# Reshaping a minibinder against riboflavin kinase

We start with a minibinder of 73 residues and four helices, set against riboflavin kinase from the Patescibacteria group.

The target, possibly one domain of the enzyme: MYQFSGRVITGEGRGKKIGFPTANIDNQSLNLNYGVYLVELLIGAEKTYYQGLLHFGPKKTFNDIISTEIFIDKFSKEIYGQNLKIKVVKKIRNIKKFKNLEDLIRQMNRDKEYLK

The starting design: MSREERNEDLVFALFARMFDAAERNGSEPSFEDRMLIREFETAFVKKILRRMLREGRNPRIARRLLKEYEAED

The two are predicted to dock like this:
Amino acid sequence: MYQFSGRVITGEGRGKKIGFPTANIDNQSLNLNYGVYLVELLIGAEKTYYQGLLHFGPKKTFNDIISTEIFIDKFSKEIYGQNLKIKVVKKIRNIKKFKNLEDLIRQMNRDKEYLK
Amino acid sequence: MSREERNEDLVFALFARMFDAAERNGSEPSFEDRMLIREFETAFVKKILRRMLREGRNPRIARRLLKEYEAED
Repeated sequence: MYQFSGRVITGEGRGKKIGFPTANIDNQSLNLNYGVYLVELLIGAEKTYYQGLLHFGPKKTFNDIISTEIFIDKFSKEIYGQNLKIKVVKKIRNIKKFKNLEDLIRQMNRDKEYLK
Repeated sequence: MSREERNEDLVFALFARMFDAAERNGSEPSFEDRMLIREFETAFVKKILRRMLREGRNPRIARRLLKEYEAED
């Protein structure tokens, strides 16, 4: 099982404005193919594992910036600056782009079905 | 109203709201906002940005972002 760690560098990420807040992570040198993954994670010194959805992929228009973002299930606190320890469980799909907002939201809701 | 027209209106409203403060202040859109628009297909984003220019909504930001997208072609 692949594992990595990183620090939260933004608290709400790109998904906040469409109802899917995410944490941006300062580690983009992952030994993973780009994709969306089911993950388990520890936040800071907490002992309780959370489930999440990891988005790992390029954002080429911004000088090939690679983003590592995690939607954390059942979690709504600000975690800016905390360290995360992440276990990658499985890849659930490739990164894709959307023709409309409805399809984006629908896909995010389908992705959340992997969370227990 | 067609499903395509409703979708375009929704995304137009989203982009407009995202960029209103930055346009008023002469500042740049946030990193998070720029990343959000990248969730959509390039042709669709260009369509929305061109509409923003036609309607005079956030024209400085729309022109800048459209130029960035066109440079990637």

Binder helix 1 rests N7 and V11 against target N100 and L101. In helix 2, binder D33 forms a salt bridge with target K17, and binder E39 forms another with target R14. The loop that follows lays binder F40 against target F98, N100, L101 and L104, while the backbones of its neighbours, E39 and E41, hydrogen-bond to the backbone of target F98.

Every structure and change in binding we discuss is a computed prediction, and none has been measured. Each trial makes substitutions in the binder and is compared with the baseline, the best design up to that point.

## Helices 1 and 4

Trial 1 makes V11T in helix 1, and predicted binding is greatly improved. Valine lies against target L101, whereas threonine only grazes it, and binder L14 now reaches target I18 and L101. Threonine is about the same size but has a hydroxyl in place of a methyl group, so the gain may come from the helix settling differently. We carry T11 forward.

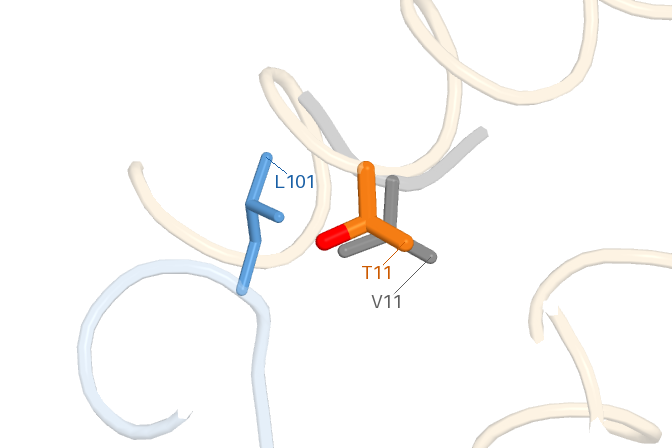
V11T beside target L101, with the old side chain gray, the new one orange and the target's residues blue. Each close-up shows one of several predicted models, with close polar atoms joined by dashes; the discussion ignores those that don't recur across predictions.

Trial 2, E72A in helix 4, gives a poorer predicted binder. The glutamate makes only glancing contact with target T61, and alanine makes no lasting contact at all. So small a loss does not really explain the result. E72 stays.

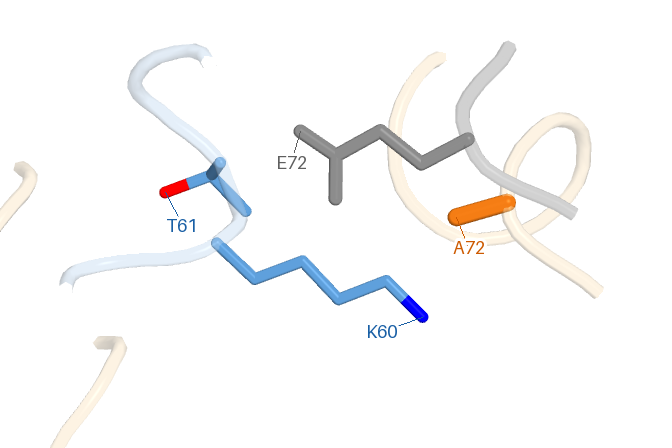
E72A with target K60 and T61.

## Helix 2 and the adjoining loop

In trial 3, E39A/F40I/E68Q is expected to hurt badly. The binder no longer has a well-defined position on the target. Alanine cannot make the salt bridges from E39 to target R14 and K59, and isoleucine lacks the ring that F40 sets against target F98, L101 and L104. Binder E68, in helix 4, has no steady contact to lose. The first two substitutions are thus the likelier causes, but we cannot separate the three, and all are dropped.

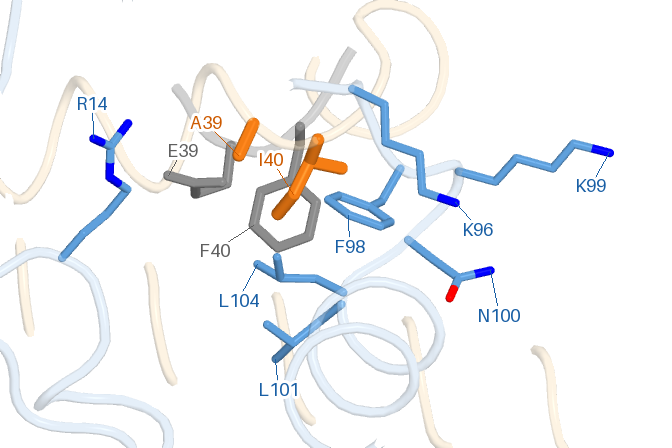
E39A/F40I with target R14, F98, N100, L101 and L104.

With M35Y/E72S, trial 4 is expected to be a much weaker binder. M35, in helix 2, lies against target K59 and E69 in the baseline, but the variant cannot be placed reliably. A rigid tyrosine ring may fit poorly where flexible methionine sits, although replacing E72 has already proved costly alone. We keep neither substitution.

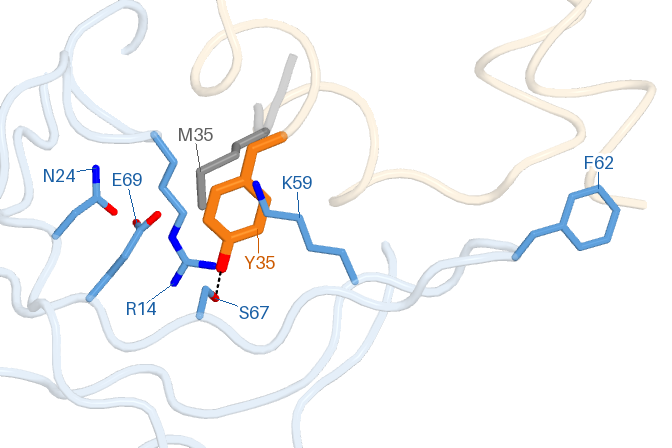
M35Y with target R14, K59, F62 and E69.

Trial 5 combines R3E/N7K/E39F, and the result is a better predicted binder. F39 gives up the salt bridges to target R14 and K59, but keeps its packing against R14 and L104 and its backbone bond to F98, and adds target M108. A phenyl ring plausibly suits these nonpolar side chains and the long stem of the arginine.

In helix 1, R3E removes a repulsion from target R106 but turns a salt bridge with target E102 into a meeting of like charges. K7 stays against target N100 and loses the asparagine's hydrogen bonds to E102. Elsewhere, binder T11 now packs against target L101 and bonds to its backbone, and the backbone of binder M35 bonds to target R14. No single substitution can claim the gain, and all three enter the baseline.

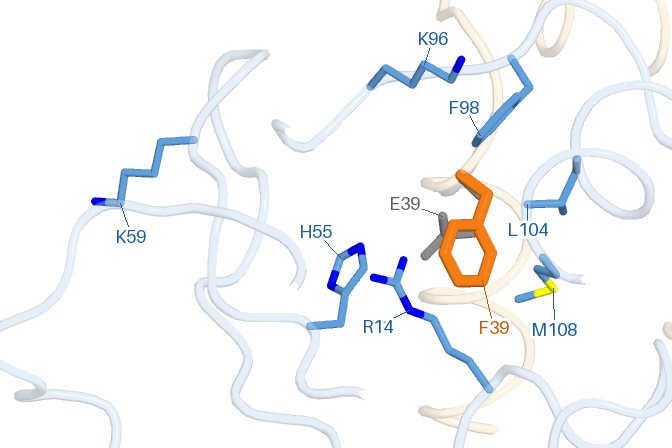
E39F with target R14, K59, F98, L104 and M108.

Trial 6 tries R38E in helix 2, and predicted binding is essentially unchanged. The backbone bond to target K97 survives, and glutamate adds a salt bridge to that lysine, along with hydrogen bonds and packing in the target's K59 to F62 loop. More of helix 2 meets target F62, but binder E32 leaves target R14 and binder E72 leaves F62. The gains and losses may cancel, and the baseline keeps R38.

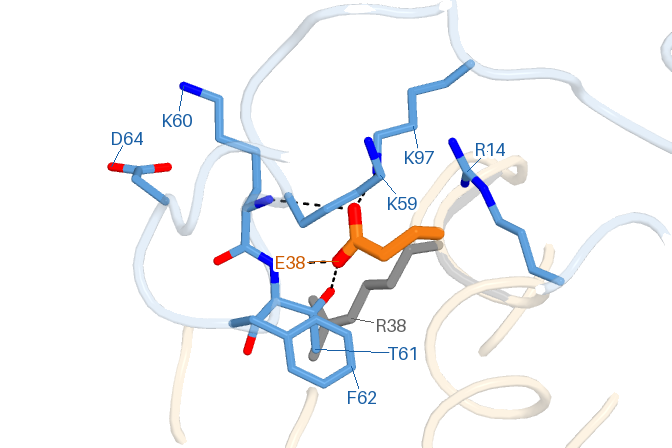
R38E with target K59, K60, T61, F62 and K97.

## Around target F98, L104 and R14

For F39L/F40Y, in trial 7, predicted binding is sharply reduced. The two phenylalanines share target L104, with F39 also reaching R14 and M108, and F40 reaching F98, N100 and L101. Without them, no dependable arrangement emerges. Leucine offers less surface and tyrosine brings a hydroxyl to a largely nonpolar patch, so either could be responsible. Both are discarded.

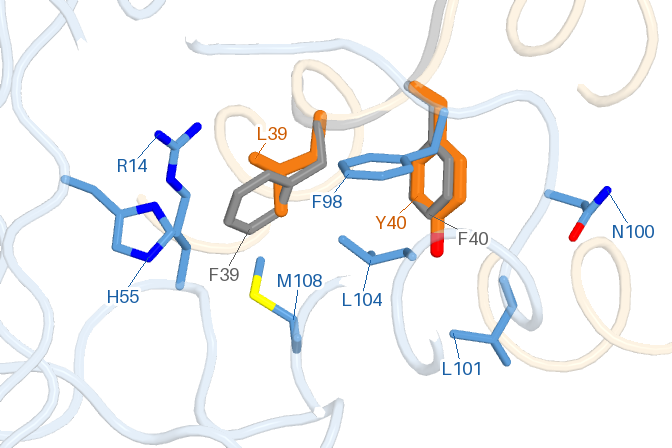
F39L/F40Y with target R14, F98, L101, L104 and M108.

Trial 8, M35Y/F40Y, yields a far poorer predicted binder. In the baseline, M35 leans on target R14 and F40 covers the patch around target L101, while the variant's placement is uncertain. Each tyrosine has now appeared in two unfavorable pairs, which casts suspicion on both without isolating either. The baseline stands.

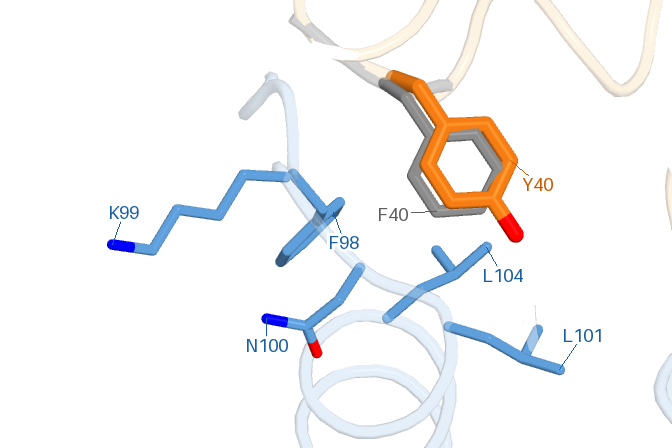
F40Y with target F98, N100, L101 and L104.

Trial 9 makes F40R alone, which is expected to hurt severely. The contacts of F40 with target F98, N100, L101 and L104 give way to an ill-defined complex. This time we can assign the loss to one position. Arginine's charge needs water or a polar partner, and this patch probably offers little of either. We keep F40.

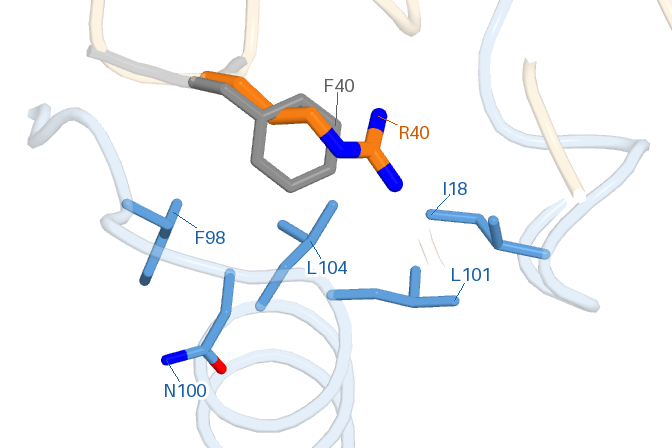
F40R, laid onto the earlier design's pose, with target F98, N100, L101 and L104.

In trial 10, F39M leaves predicted binding about where it is. Methionine retains the packing against target R14 and L104 and the backbone bond to F98, losing only M108. A flexible nonpolar chain can apparently stand in for the ring, which suggests that neither aromaticity nor the M108 contact is essential. The baseline retains F39.

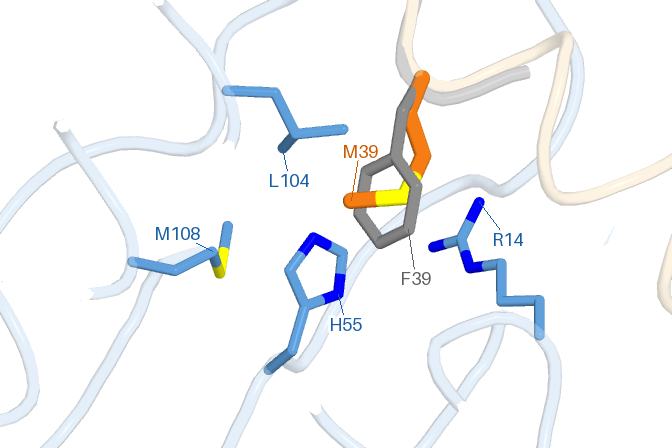
F39M with target R14, H55, L104 and M108.

Trial 11 shortens a helix 2 side chain with M35A, and again predicted binding holds roughly steady. Alanine still touches target R14, keeps the backbone hydrogen bond to it, and also meets target K59. That bond needs no long side chain, which may be why methionine is dispensable. With nothing gained, M35 remains.

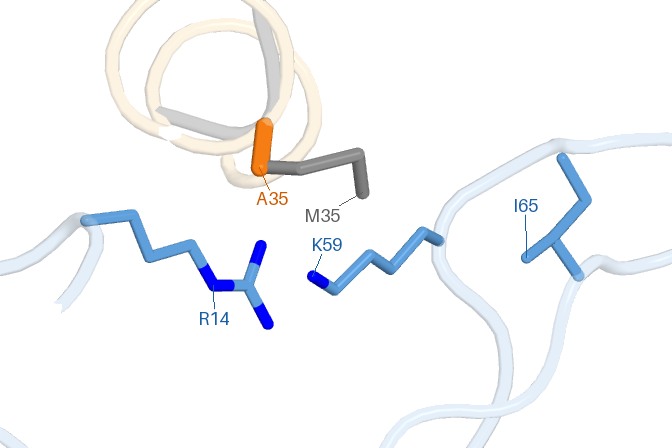
M35A with target R14, K59 and I65.

The pair K7L/F39Q, in trial 12, is expected to make a much weaker binder. K7 normally rests on target N100, and F39 on target R14, L104 and M108, but the variant finds no clear seat. Polar glutamine may serve that surface poorly. Still, earlier designs dock with glutamate here, so polarity alone is not a full explanation, and K7L may contribute. Neither is retained.

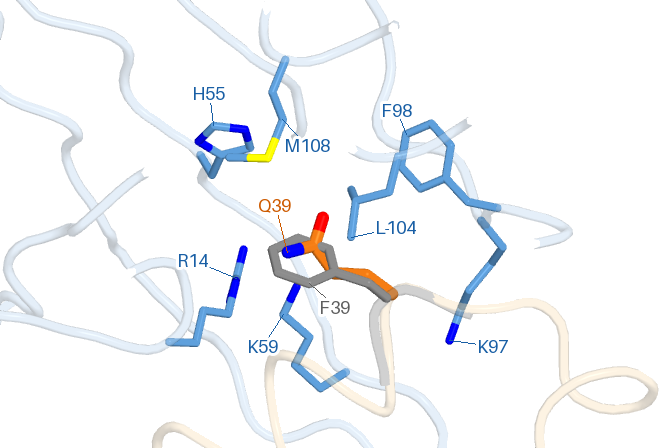
F39Q with target R14, F98, L104 and M108.

## Along helix 2 and into helix 3

Trial 13 introduces D33G, and predicted binding is greatly reduced. Aspartate forms a salt bridge with target K17, and with glycine the binder's position becomes unresolved. Glycine removes the charge and also tends to loosen a helix, so the damage could involve both the interface and the binder's own shape. D33 stays.

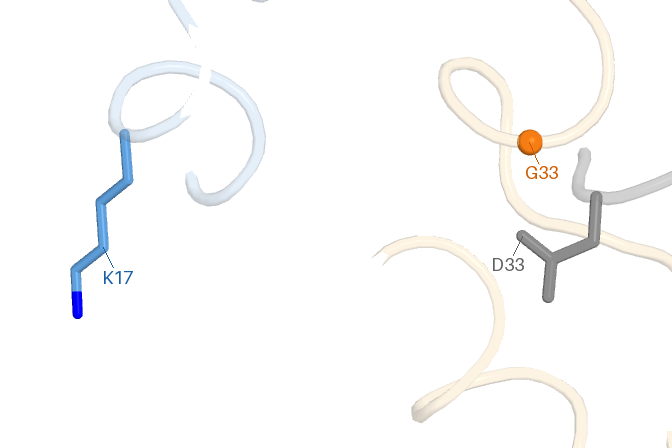
D33G with target K17.

Trial 14, E32R/M35F, is likewise a far poorer predicted binder. Binder E32 sits against target G13 and R14, and M35 also meets R14, whereas the variant has no trustworthy docking arrangement. Arginine would bring positive charge toward the target's arginine, and phenylalanine might crowd it. Every aromatic residue tried at position 35 accompanies a large loss, though always with another substitution. We set both aside.

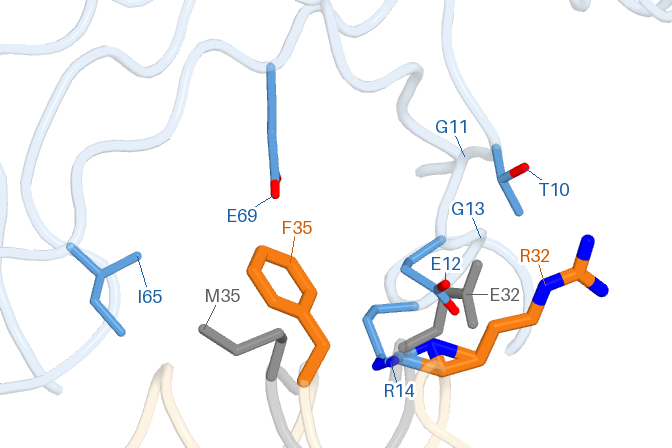
E32R/M35F with target G13, R14, I65 and E69.

Trial 15 adds a single hydroxyl through F39Y, and this is expected to hurt a great deal. Tyrosine keeps the backbone bond to target F98 and the packing against L104 and M108, but loses target R14. Binder E72 also parts from target F62. Since glutamate, methionine and phenylalanine are all accommodated, the trouble may be a hydroxyl held at the tip of a rigid ring, with little freedom to move aside. We keep F39.

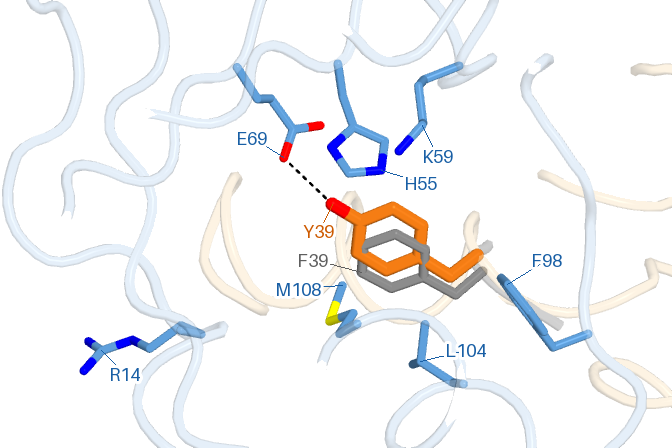
F39Y with target R14, H55, F98, L104 and M108.

With F31E in helix 2, trial 16 is expected to be a stronger binder. Phenylalanine touches target I65, while glutamate has no persistent partner, so direct contacts do not explain the gain. One possibility is a longer-range attraction to this lysine-rich part of the target. E31 joins the baseline.

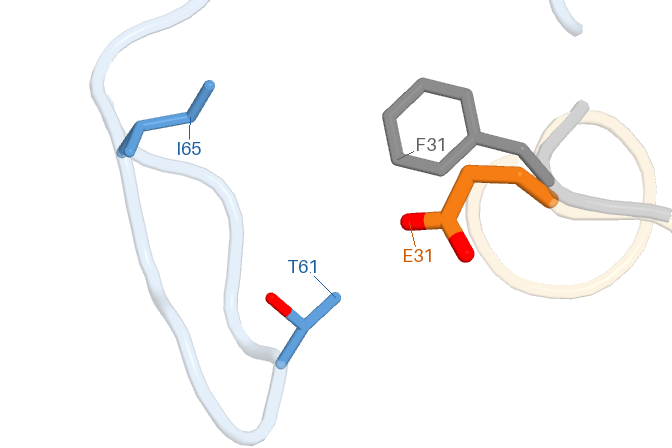
F31E with target T61 and I65.

In trial 17 we make R38E/F44A, and predicted binding is improved. Like arginine, E38 touches target K60 and bonds through its backbone to K97, but it adds a salt bridge to K97 and hydrogen bonds to the side chain and backbone of target T61. In helix 3, A44 keeps the contact with target K99 and gives up N100. Binder E31 now pairs with target K60, and binder E41 packs against target F98.

An acid suits these lysines, yet R38E alone makes little difference in trial 6. The gain could therefore reflect F44A, the presence of E31, or the combination. Both substitutions are kept.

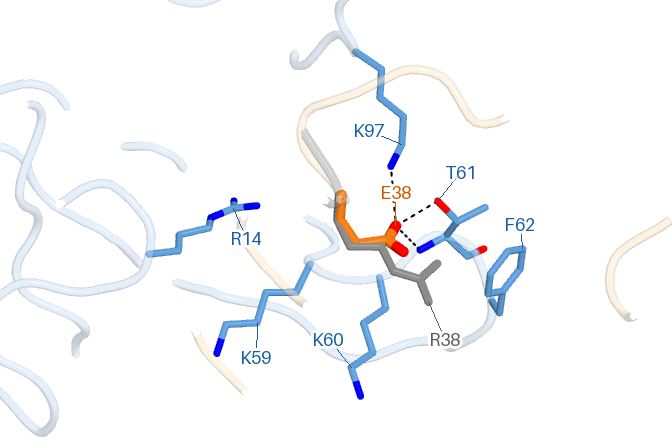
R38E with target K60, T61 and K97.

## The whole interface

The design from trial 17 is the best overall and a far better predicted binder than the start. It carries R3E/N7K/V11T/F31E/R38E/E39F/F44A.

Its sequence: MSEEERKEDLTFALFARMFDAAERNGSEPSEEDRMLIEFFETAAVKKILRRMLREGRNPRIARRLLKEYEAED

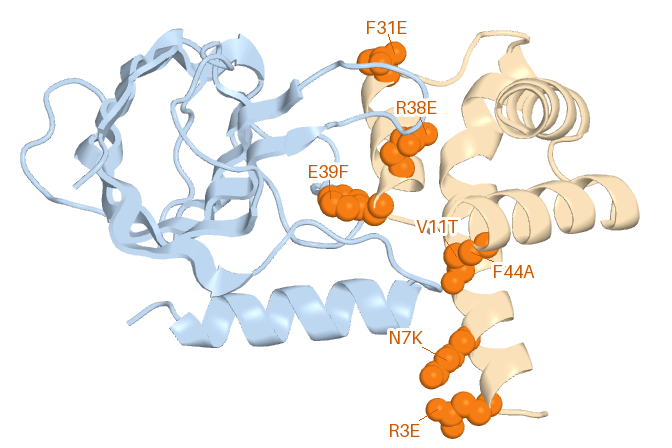
The final complex, with the target pale blue, the binder pale orange and the side chains that differ from the start as orange spheres.

So what does this target want? The predictions favor a nonpolar centre at binder positions 39 and 40, with backbone hydrogen bonds from positions 39 and 41 to target F98. At 40, they favor phenylalanine against target F98, L101 and L104. Arginine is strongly disfavored there, and isoleucine and tyrosine appear only in combinations that fare badly. At 39, phenylalanine or methionine suits target R14 and L104, while tyrosine is one to avoid.

Around that centre, the predictions favor acidic side chains on helix 2 facing the target's lysines: D33 toward K17, E31 toward K60 and, at least alongside E31 and A44, E38 toward K97. In helix 1 they favor threonine at 11, beside target L101. Binder position 35 accepts methionine or alanine, with aromatic rings suspect but untested alone. They also argue against glycine at 33 and for keeping glutamate at 72, however modest its contacts appear.